# Reading a Minibinder Interface on a Bacterial D-Alanyl-D-Alanine Dipeptidase

The surface covered here mixes greasy patches with a great deal of positive charge. On one side, target helix residues F33 and F37 sit beside the lysines K29 and K30. In the middle, V88, E91, S92 and I95 line a helix that leads on to K98, Y99 and R102. On the far side lie E196, K197 and F198, then F212, K213, K217 and F218.

The target is D-alanyl-D-alanine dipeptidase from bacteria, possibly one domain of it: MQMPCSKTFRERHFKDKFVTSTIREGEMKKYFFLIMFIGSIALGQTADSLVWLRDIDSTILTDVRYATTNNFTGKVLYKSDKVYLRKVVAESLSIAQKYFMRQYALRIKVFDGYRPHSIQKLMWEVMPDEKYVANPAKGSRHNRGAAVDLTLVDVTGKEIDMGTPYDDFSEKSHIDYKNLSKNVLTYREILRTTMEKFGFEAMSSEWWHFDFKGWSKFSIMDVEFND

The binder is an 83-residue minibinder, and it starts as: MSFLEFIDYDEYTFEELSVVMGVINEYVFDHPVLVAMLDNRPEEFKKFLARLLEIIRAGEFDDELEDEIEDFIEEEAEEAEAA

Folding the sequences together gives this model.
């Protein structure tokens, strides 16, 4: 499935045009990137395809609450605990993950990604209130594979205190709510500014929720994801 | 401000953006000079990404993209060493 790299002998021609075909570590990395890009095309994975997040970055943690009873509905809504996203969204999240690790010694933990539209309808049946659940008639950015719900964890995988738990729909979860400890406000700011640095937009009512910029170009989907 | 946010997502295809994100993911974090630029000189990093996007849009991204990345890394390393 991989193409030969016969044209690699032209690398770094400005300073050393007669160098042998010995591969340096930097050259190995760019060849791997090019090979992986071509391989993705051969496998039919385009930038707007739904992909399993773990295939993009296995260092991102997940806790898929809707694959368990530990969610606001009390019911298991997903048949799988895999997180799917549009490929370009997953790639941007992987960049953000590497930045969190390097800059702050923090990791991302994802609570939700792609949500089939039929599941949006089930959530609406439990909580038919647009303040808390996106109306299925309009759909959710999650139904487009273009939104993530996530938190930060420390190096041991323990969740950082963000002031409210995931899916706490109170005003305390709004990003403009400031009557929280300095530590909570600092970590909320770290999450928000880093995600925004890498192509995401915060949602004002939910500190954990981020839309990928360009989400409106992706269609709403009802593709099942199974193991 | 996010430097990826300055890219007009309507101007570029998601495939073009995915290549840029792959470059960031696989090369930038391994090069301290580029990491420092990402953190501290977003306008210079923006110019680098804009150049890569031009190469990608021209359809010559296999050989020329590799050369541009290598040339940019070498130039920034030389400037950092001189400072």

Its helix 1 runs across the middle of the site, the loop before it reaches K197 and F198, and helix 4 lies near K30. Every structure and binding effect below is a computed estimate, and only experiments could confirm it. Each candidate is compared with the running best, which changes only when a candidate is predicted to bind better.

## 1. S2D/E5K/F14D/Y27K

In the starting binder, S2 hydrogen-bonds to the backbone of target E196 and K197, and E5 only grazes K213. F14 packs against V88, K217 and F218, while Y27 lies on K29 and K30 and hydrogen-bonds to their backbone.

Adding S2D/E5K/F14D/Y27K to the binder should make binding much weaker, so the starting design stays the running best. The model finds no dependable placement for this candidate, so its new contacts can't be read. One likely problem is charge: K27 would put a lysine beside two target lysines. The four replacements can't be separated.

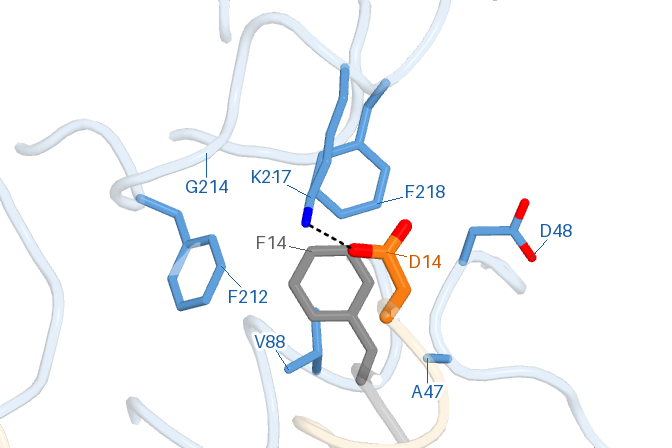
Close-up of F14D, with the old side chain in gray, the new one in orange and target residues, including V88, K217 and F218, in blue. These views use one predicted model apiece and draw its polar contacts as dashes; the text goes by what most predictions agree on, which may be fewer bonds.

## 2. E15D/Y27R/L38N/E70Q

The replacements again start from the original binder. E15 packs on target A47, Y27 covers K29 and K30, L38 packs on Y99, and E70 forms a salt bridge with K30.

With E15D/Y27R/L38N/E70Q, the binder is expected to bind far less tightly, and the running best is unchanged. The candidate has no reliable modelled pose. Around K30 the chemistry plausibly worsens, since R27 brings positive charge and Q70 gives up a negative one, but the shares of the four are unknown.

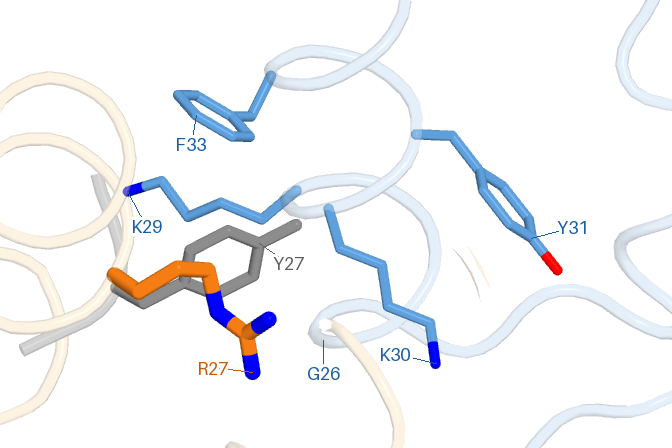
Close-up of Y27R, the variant laid onto the earlier design's pose, with target residues K29, K30 and F33.

## 3. S18Y/D62Q

S18, on helix 1, hydrogen-bonds to target E91. D62, in the loop before helix 4, has no steady contact with the target.

By the model's reckoning, the S18Y/D62Q variant is a weaker binder than the running best, which stays in place. Its pose is too uncertain to give new contacts. Tyrosine is much bulkier than serine, so crowding at position 18 is a fair guess, though the pair is not tested apart.

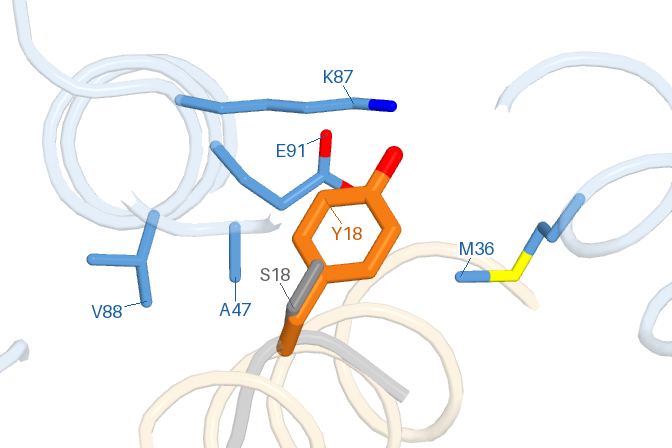
Close-up of S18Y, with target residues K87, V88 and E91.

## 4. L65M/E66I

Both residues are on helix 4. L65 has no steady target contact, and E66 packs on K30.

When you put L65M/E66I into the binder, predicted affinity for the target rises, and this candidate becomes the running best. I66 still packs on K30 and now also reaches F33 and L34. Nearby, binder F61 gains packing on the same two residues, and D67 forms a salt bridge with K30. A greasy side chain suits greasy neighbors, which probably helps. M65 still touches nothing steadily, but its share is not isolated.

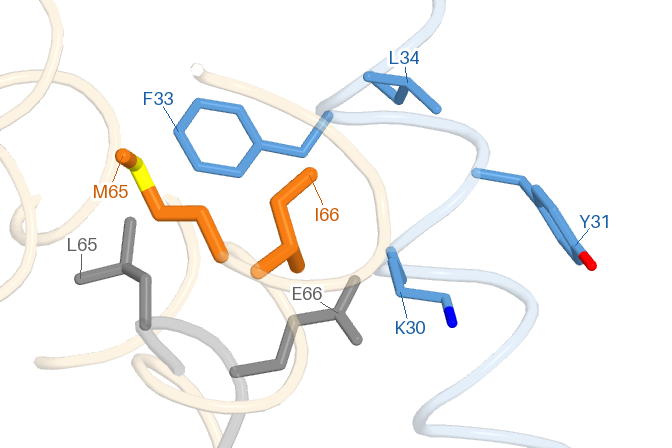
Close-up of E66I and L65M, with target residues K30, F33 and L34.

## 5. F6N/A58S/D62G/E75S

In the running best, F6, A58 and E75 have no steady target contact, and D62 merely brushes L34.

For F6N/A58S/D62G/E75S, predicted binding to the target is higher, and all four replacements are carried forward. None makes a firm contact of its own: G62 still just brushes L34. The changes are in the first loop, where M1 now packs on K197 and L4 gains a backbone hydrogen bond with K197. In exchange, S2 loses its bond to the E196 backbone, F3 its backbone bond with K197, and L4 its packing on G199. E5 also ends up near the like-charged E196. These mixed shifts don't explain the gain.

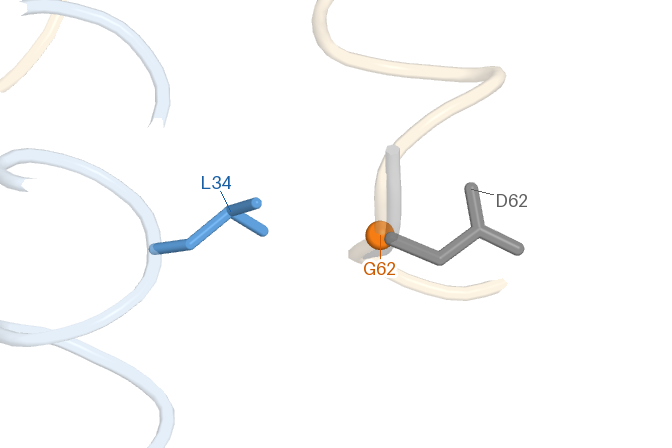
Close-up of D62G, with target residue L34.

## 6. L4K/E15Q

L4 packs on target F198 and shares a backbone hydrogen bond with K197. E15 packs on A47.

Adding L4K/E15Q to the binder should make binding much weaker, so the running best stands. K4 keeps the backbone bond but leaves F198 for E196 and K213, and Q15 moves from A47 to F37. Binder L38 picks up packing on F198, while M1 lets go of K197. A likely cost is trading leucine's greasy contact for a charged side chain in a lysine-rich area, though E15Q may contribute too.

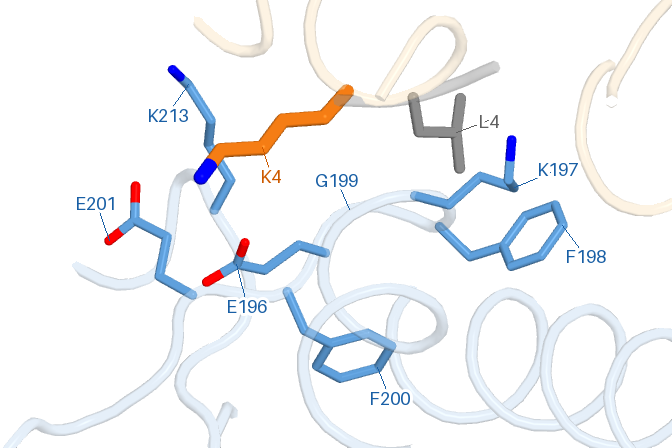
Close-up of L4K, with target residues E196, K197, F198 and K213.

## 7. F14N/E15R

F14 now packs on A47, D48, V88, K217 and F218. Its neighbor E15 packs on A47.

With F14N/E15R, the binder is expected to bind far less tightly, and neither replacement is kept. N14 touches only T46 and A47, and R15 packs on F37. New polar links appear, from E5 to K213 and from S18 to K87, but L4 loses its backbone bond with K197. Small, polar asparagine is probably a poor substitute for an aromatic ring beside V88 and F218. The arginine's part remains open.

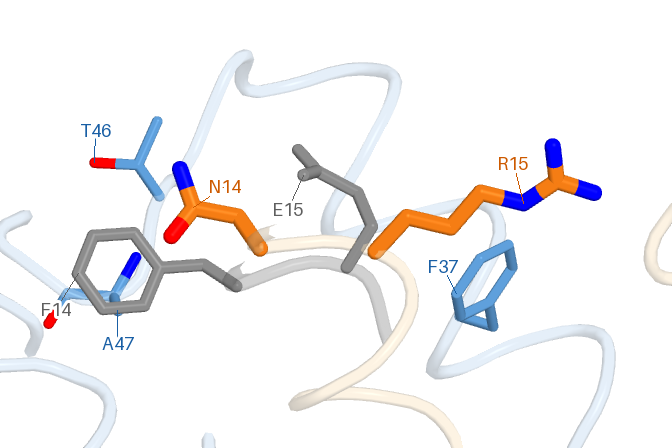
Close-up of F14N and E15R, the old binder laid onto the new pose, with target residues F37, T46 and A47.

## 8. L4F/F14D/N25S/I66E

L4 and F14 hold the contacts just described. N25 packs on I95 and hydrogen-bonds to K98 through both side chain and backbone. I66 packs on K30, F33 and L34.

By the model's reckoning, the L4F/F14D/N25S/I66E variant is a far weaker binder than the running best, which is retained. No trustworthy pose emerges. Two replacements put acids where greasy side chains had met greasy target residues, a plausible cause, but the group can't be untangled.

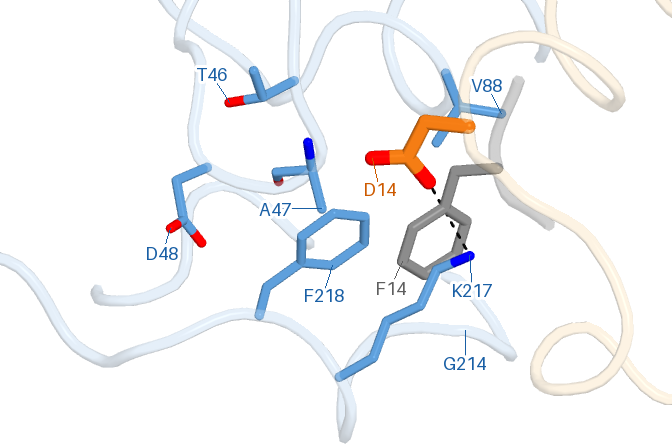
Close-up of F14D, with target residues A47, V88, K217 and F218.

## 9. S18E/E26Y/Y27V/D30E

All four residues are on helix 1. S18 packs on F37 and hydrogen-bonds to E91, E26 grazes K29 and F33, Y27 packs on that same pair, and D30 forms a salt bridge with K29.

When you put S18E/E26Y/Y27V/D30E into the binder, predicted affinity for the target falls steeply, and the running best remains. The whole pose shifts. E18 gains a salt bridge with K87 but sits close to E91, Y26 packs on F33, and V27 and E30 have no steady contact. F14 also loses V88. Repulsion between E18 and E91 may be part of the trouble, but the shift blurs any single cause.

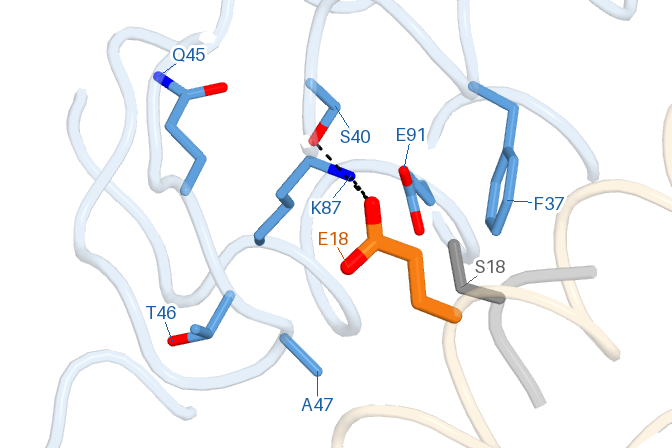
Close-up of S18E, with target residues F37, K87 and E91.

## 10. M21A

This candidate has a single replacement. M21 sits mid-helix and packs on V88, E91, S92, I95 and F212.

For M21A, predicted binding to the target is much lower, and methionine stays. The variant has no settled pose, so A21's contacts are unknown. Alanine is far shorter, and it probably can't fill the space that methionine occupies among these residues. With nothing else changed, the predicted loss belongs to this position.

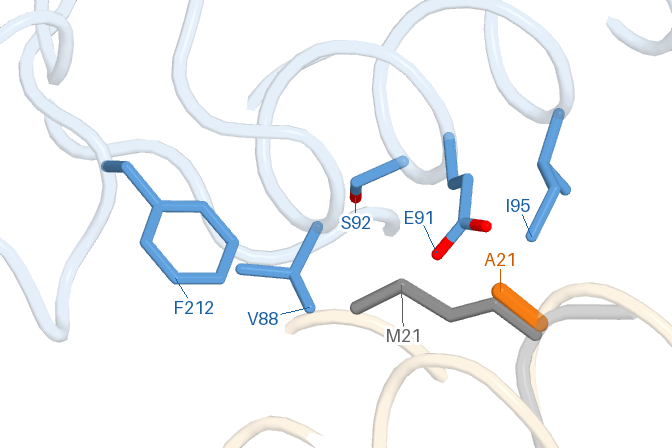
Close-up of M21A, the variant laid onto the earlier design's pose, with target residues V88, E91, S92, I95 and F212.

## 11. F14E/D39F/D63E/I66D

F14 and I66 make their greasy contacts as before. D39 packs on and hydrogen-bonds to Y99 and forms a salt bridge with K197, while D63 packs on K30 and pairs with its charge.

Adding F14E/D39F/D63E/I66D to the binder should make binding much weaker, and the running best is unchanged. The model can't place the candidate with confidence. Acids at 14 and 66 would face greasy surface, and F39 can't form a salt bridge with K197. Any of these could matter.

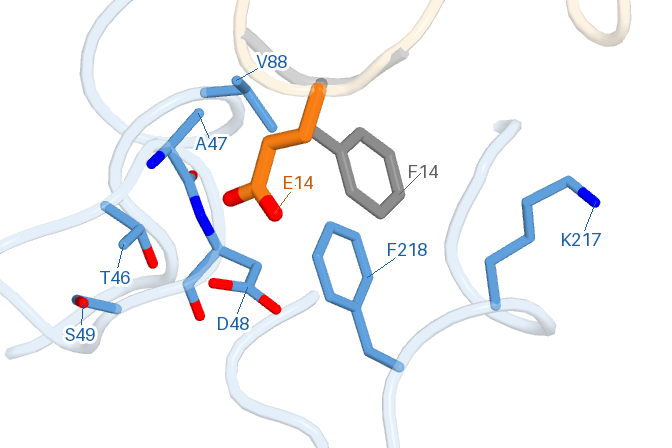
Close-up of F14E, the variant laid onto the earlier design's pose, with target residues A47, D48, V88, K217 and F218.

## 12. D63Q

Here D63 is replaced alone. It packs on target K30 and forms a salt bridge with it.

With D63Q, the binder is expected to bind less tightly, so aspartate is kept. Q63 has no steady contact. Binder E70 takes over a salt bridge with K30, yet F29 loses its contacts with R102 and M1 its packing on K197. Glutamine has no charge to offer K30, which probably explains part of the drop.

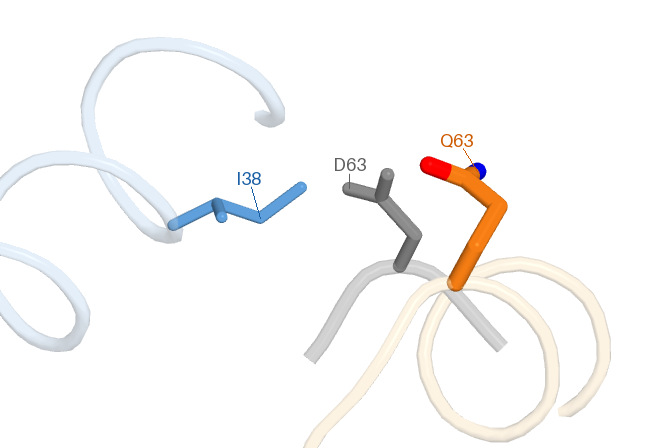
Close-up of D63Q, the old binder laid onto the new pose, with target residue I38.

## 13. E15I

E15, again packing on target A47, is the only residue replaced.

By the model's reckoning, the E15I variant is a far weaker binder than the running best, which keeps its glutamate. I15 barely reaches A47. Elsewhere, M1 loses K197 and D63 loses its packing on K30, while E70 gains packing there. These modest changes don't account for so large a predicted drop.

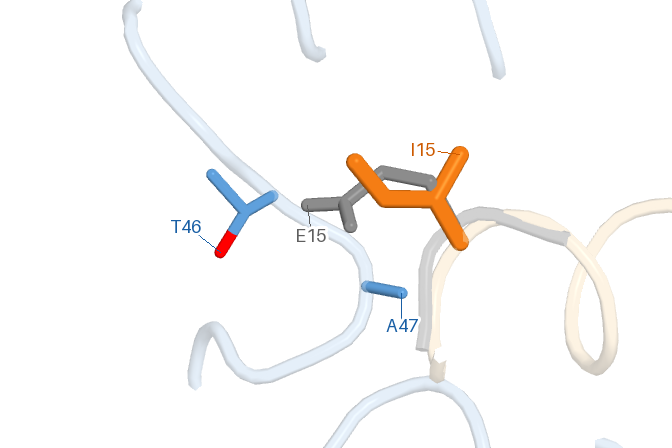
Close-up of E15I, with target residues T46 and A47.

## 14. N25S

N25 packs on I95 and hydrogen-bonds to K98 through both its side chain and its backbone. Serine was tried here in candidate 8, but only alongside three other replacements.

When you put N25S into the binder on its own, predicted affinity for the target rises, and the variant becomes the running best. S25 keeps a hydrogen bond to K98 but gives up the packing on I95 and the backbone bond. E26 gains packing on K29, while M1 loses K197 and F14 loses A47. A small polar residue evidently suffices in the model, but the contacts don't show why it does better.

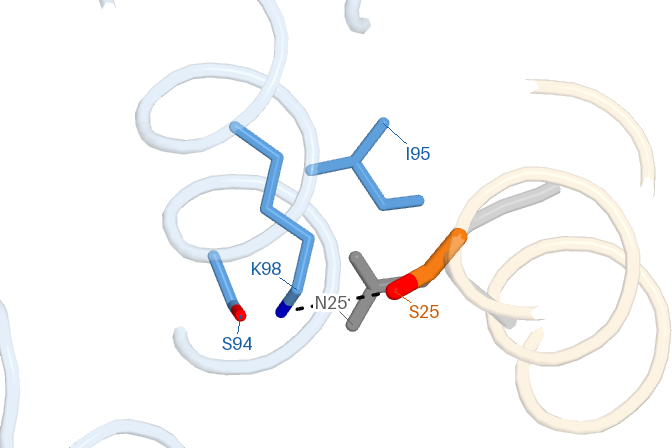
Close-up of N25S, with target residues S94, I95 and K98.

## 15. F14D/F61L/G62D/I66E

F14 packs on V88, K217 and F218. F61 packs on F33, L34 and F37, I66 on K30, F33 and L34, and G62 only brushes L34.

For F14D/F61L/G62D/I66E, predicted binding to the target is far lower, and the running best holds. There is no dependable pose to read. The replacements strip greasy bulk and add acids beside greasy target residues, a likely reason, though no single one can be blamed.

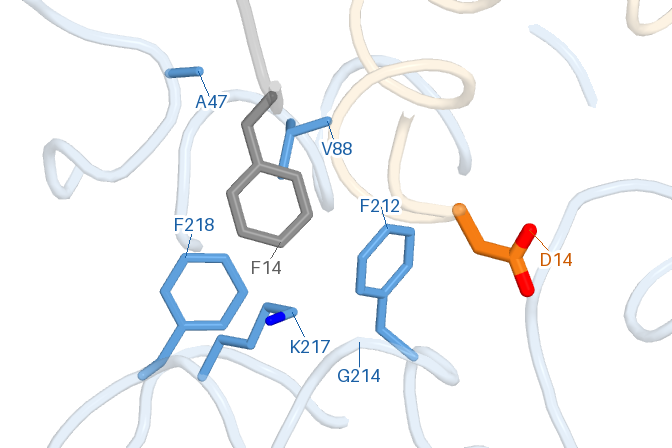
Close-up of F14D, the variant laid onto the earlier design's pose, with target residues V88, F212, K217 and F218.

## The overall best

The best design is candidate 14, which carries L65M/E66I, F6N/A58S/D62G/E75S and N25S. It is predicted to bind far better than the starting binder: MSFLENIDYDEYTFEELSVVMGVISEYVFDHPVLVAMLDNRPEEFKKFLARLLEIIRSGEFGDEMIDEIEDFIESEAEEAEAA

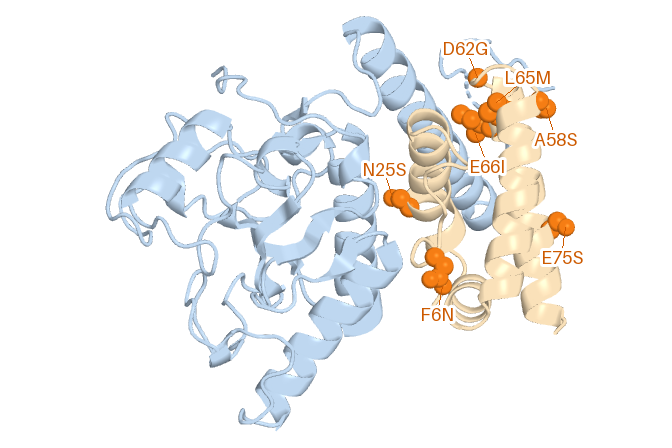
The whole final complex, with the target in pale blue, the binder in pale orange and the side chains that differ from the start as orange spheres.

## What this target wants from a binder

The predictions favor a greasy core along helix 1. M21 is the clearest case, because shortening it alone is costly. F14 seems to want its aromatic ring beside V88 and F218: aspartate, asparagine and glutamate all appear in much weaker candidates, though always with other replacements. Leucine at 4, against F198, and F61, against F33, L34 and F37, look worth keeping on similar, unisolated evidence.

Near K30, the predictions favor a greasy residue at 66 to reach F33 and L34, and an acid at 63, where glutamine alone does worse. Isoleucine at 66 arrived together with L65M, so its credit is shared.

Small polar residues seem to suit positions 18 and 25, near E91 and K98. Serine at 25 is supported on its own, while the bulkier or charged choices at 18 were tested only in groups. Glutamate at 15 is best left alone: isoleucine there is costly by itself, for reasons the contacts leave unclear.

What to avoid, then, is acid against the greasy patches, added positive charge beside K29 and K30, and the loss of bulk at M21. Residues far from the interface deserve attention too, since one group of them improved the prediction without any clear contact to explain it.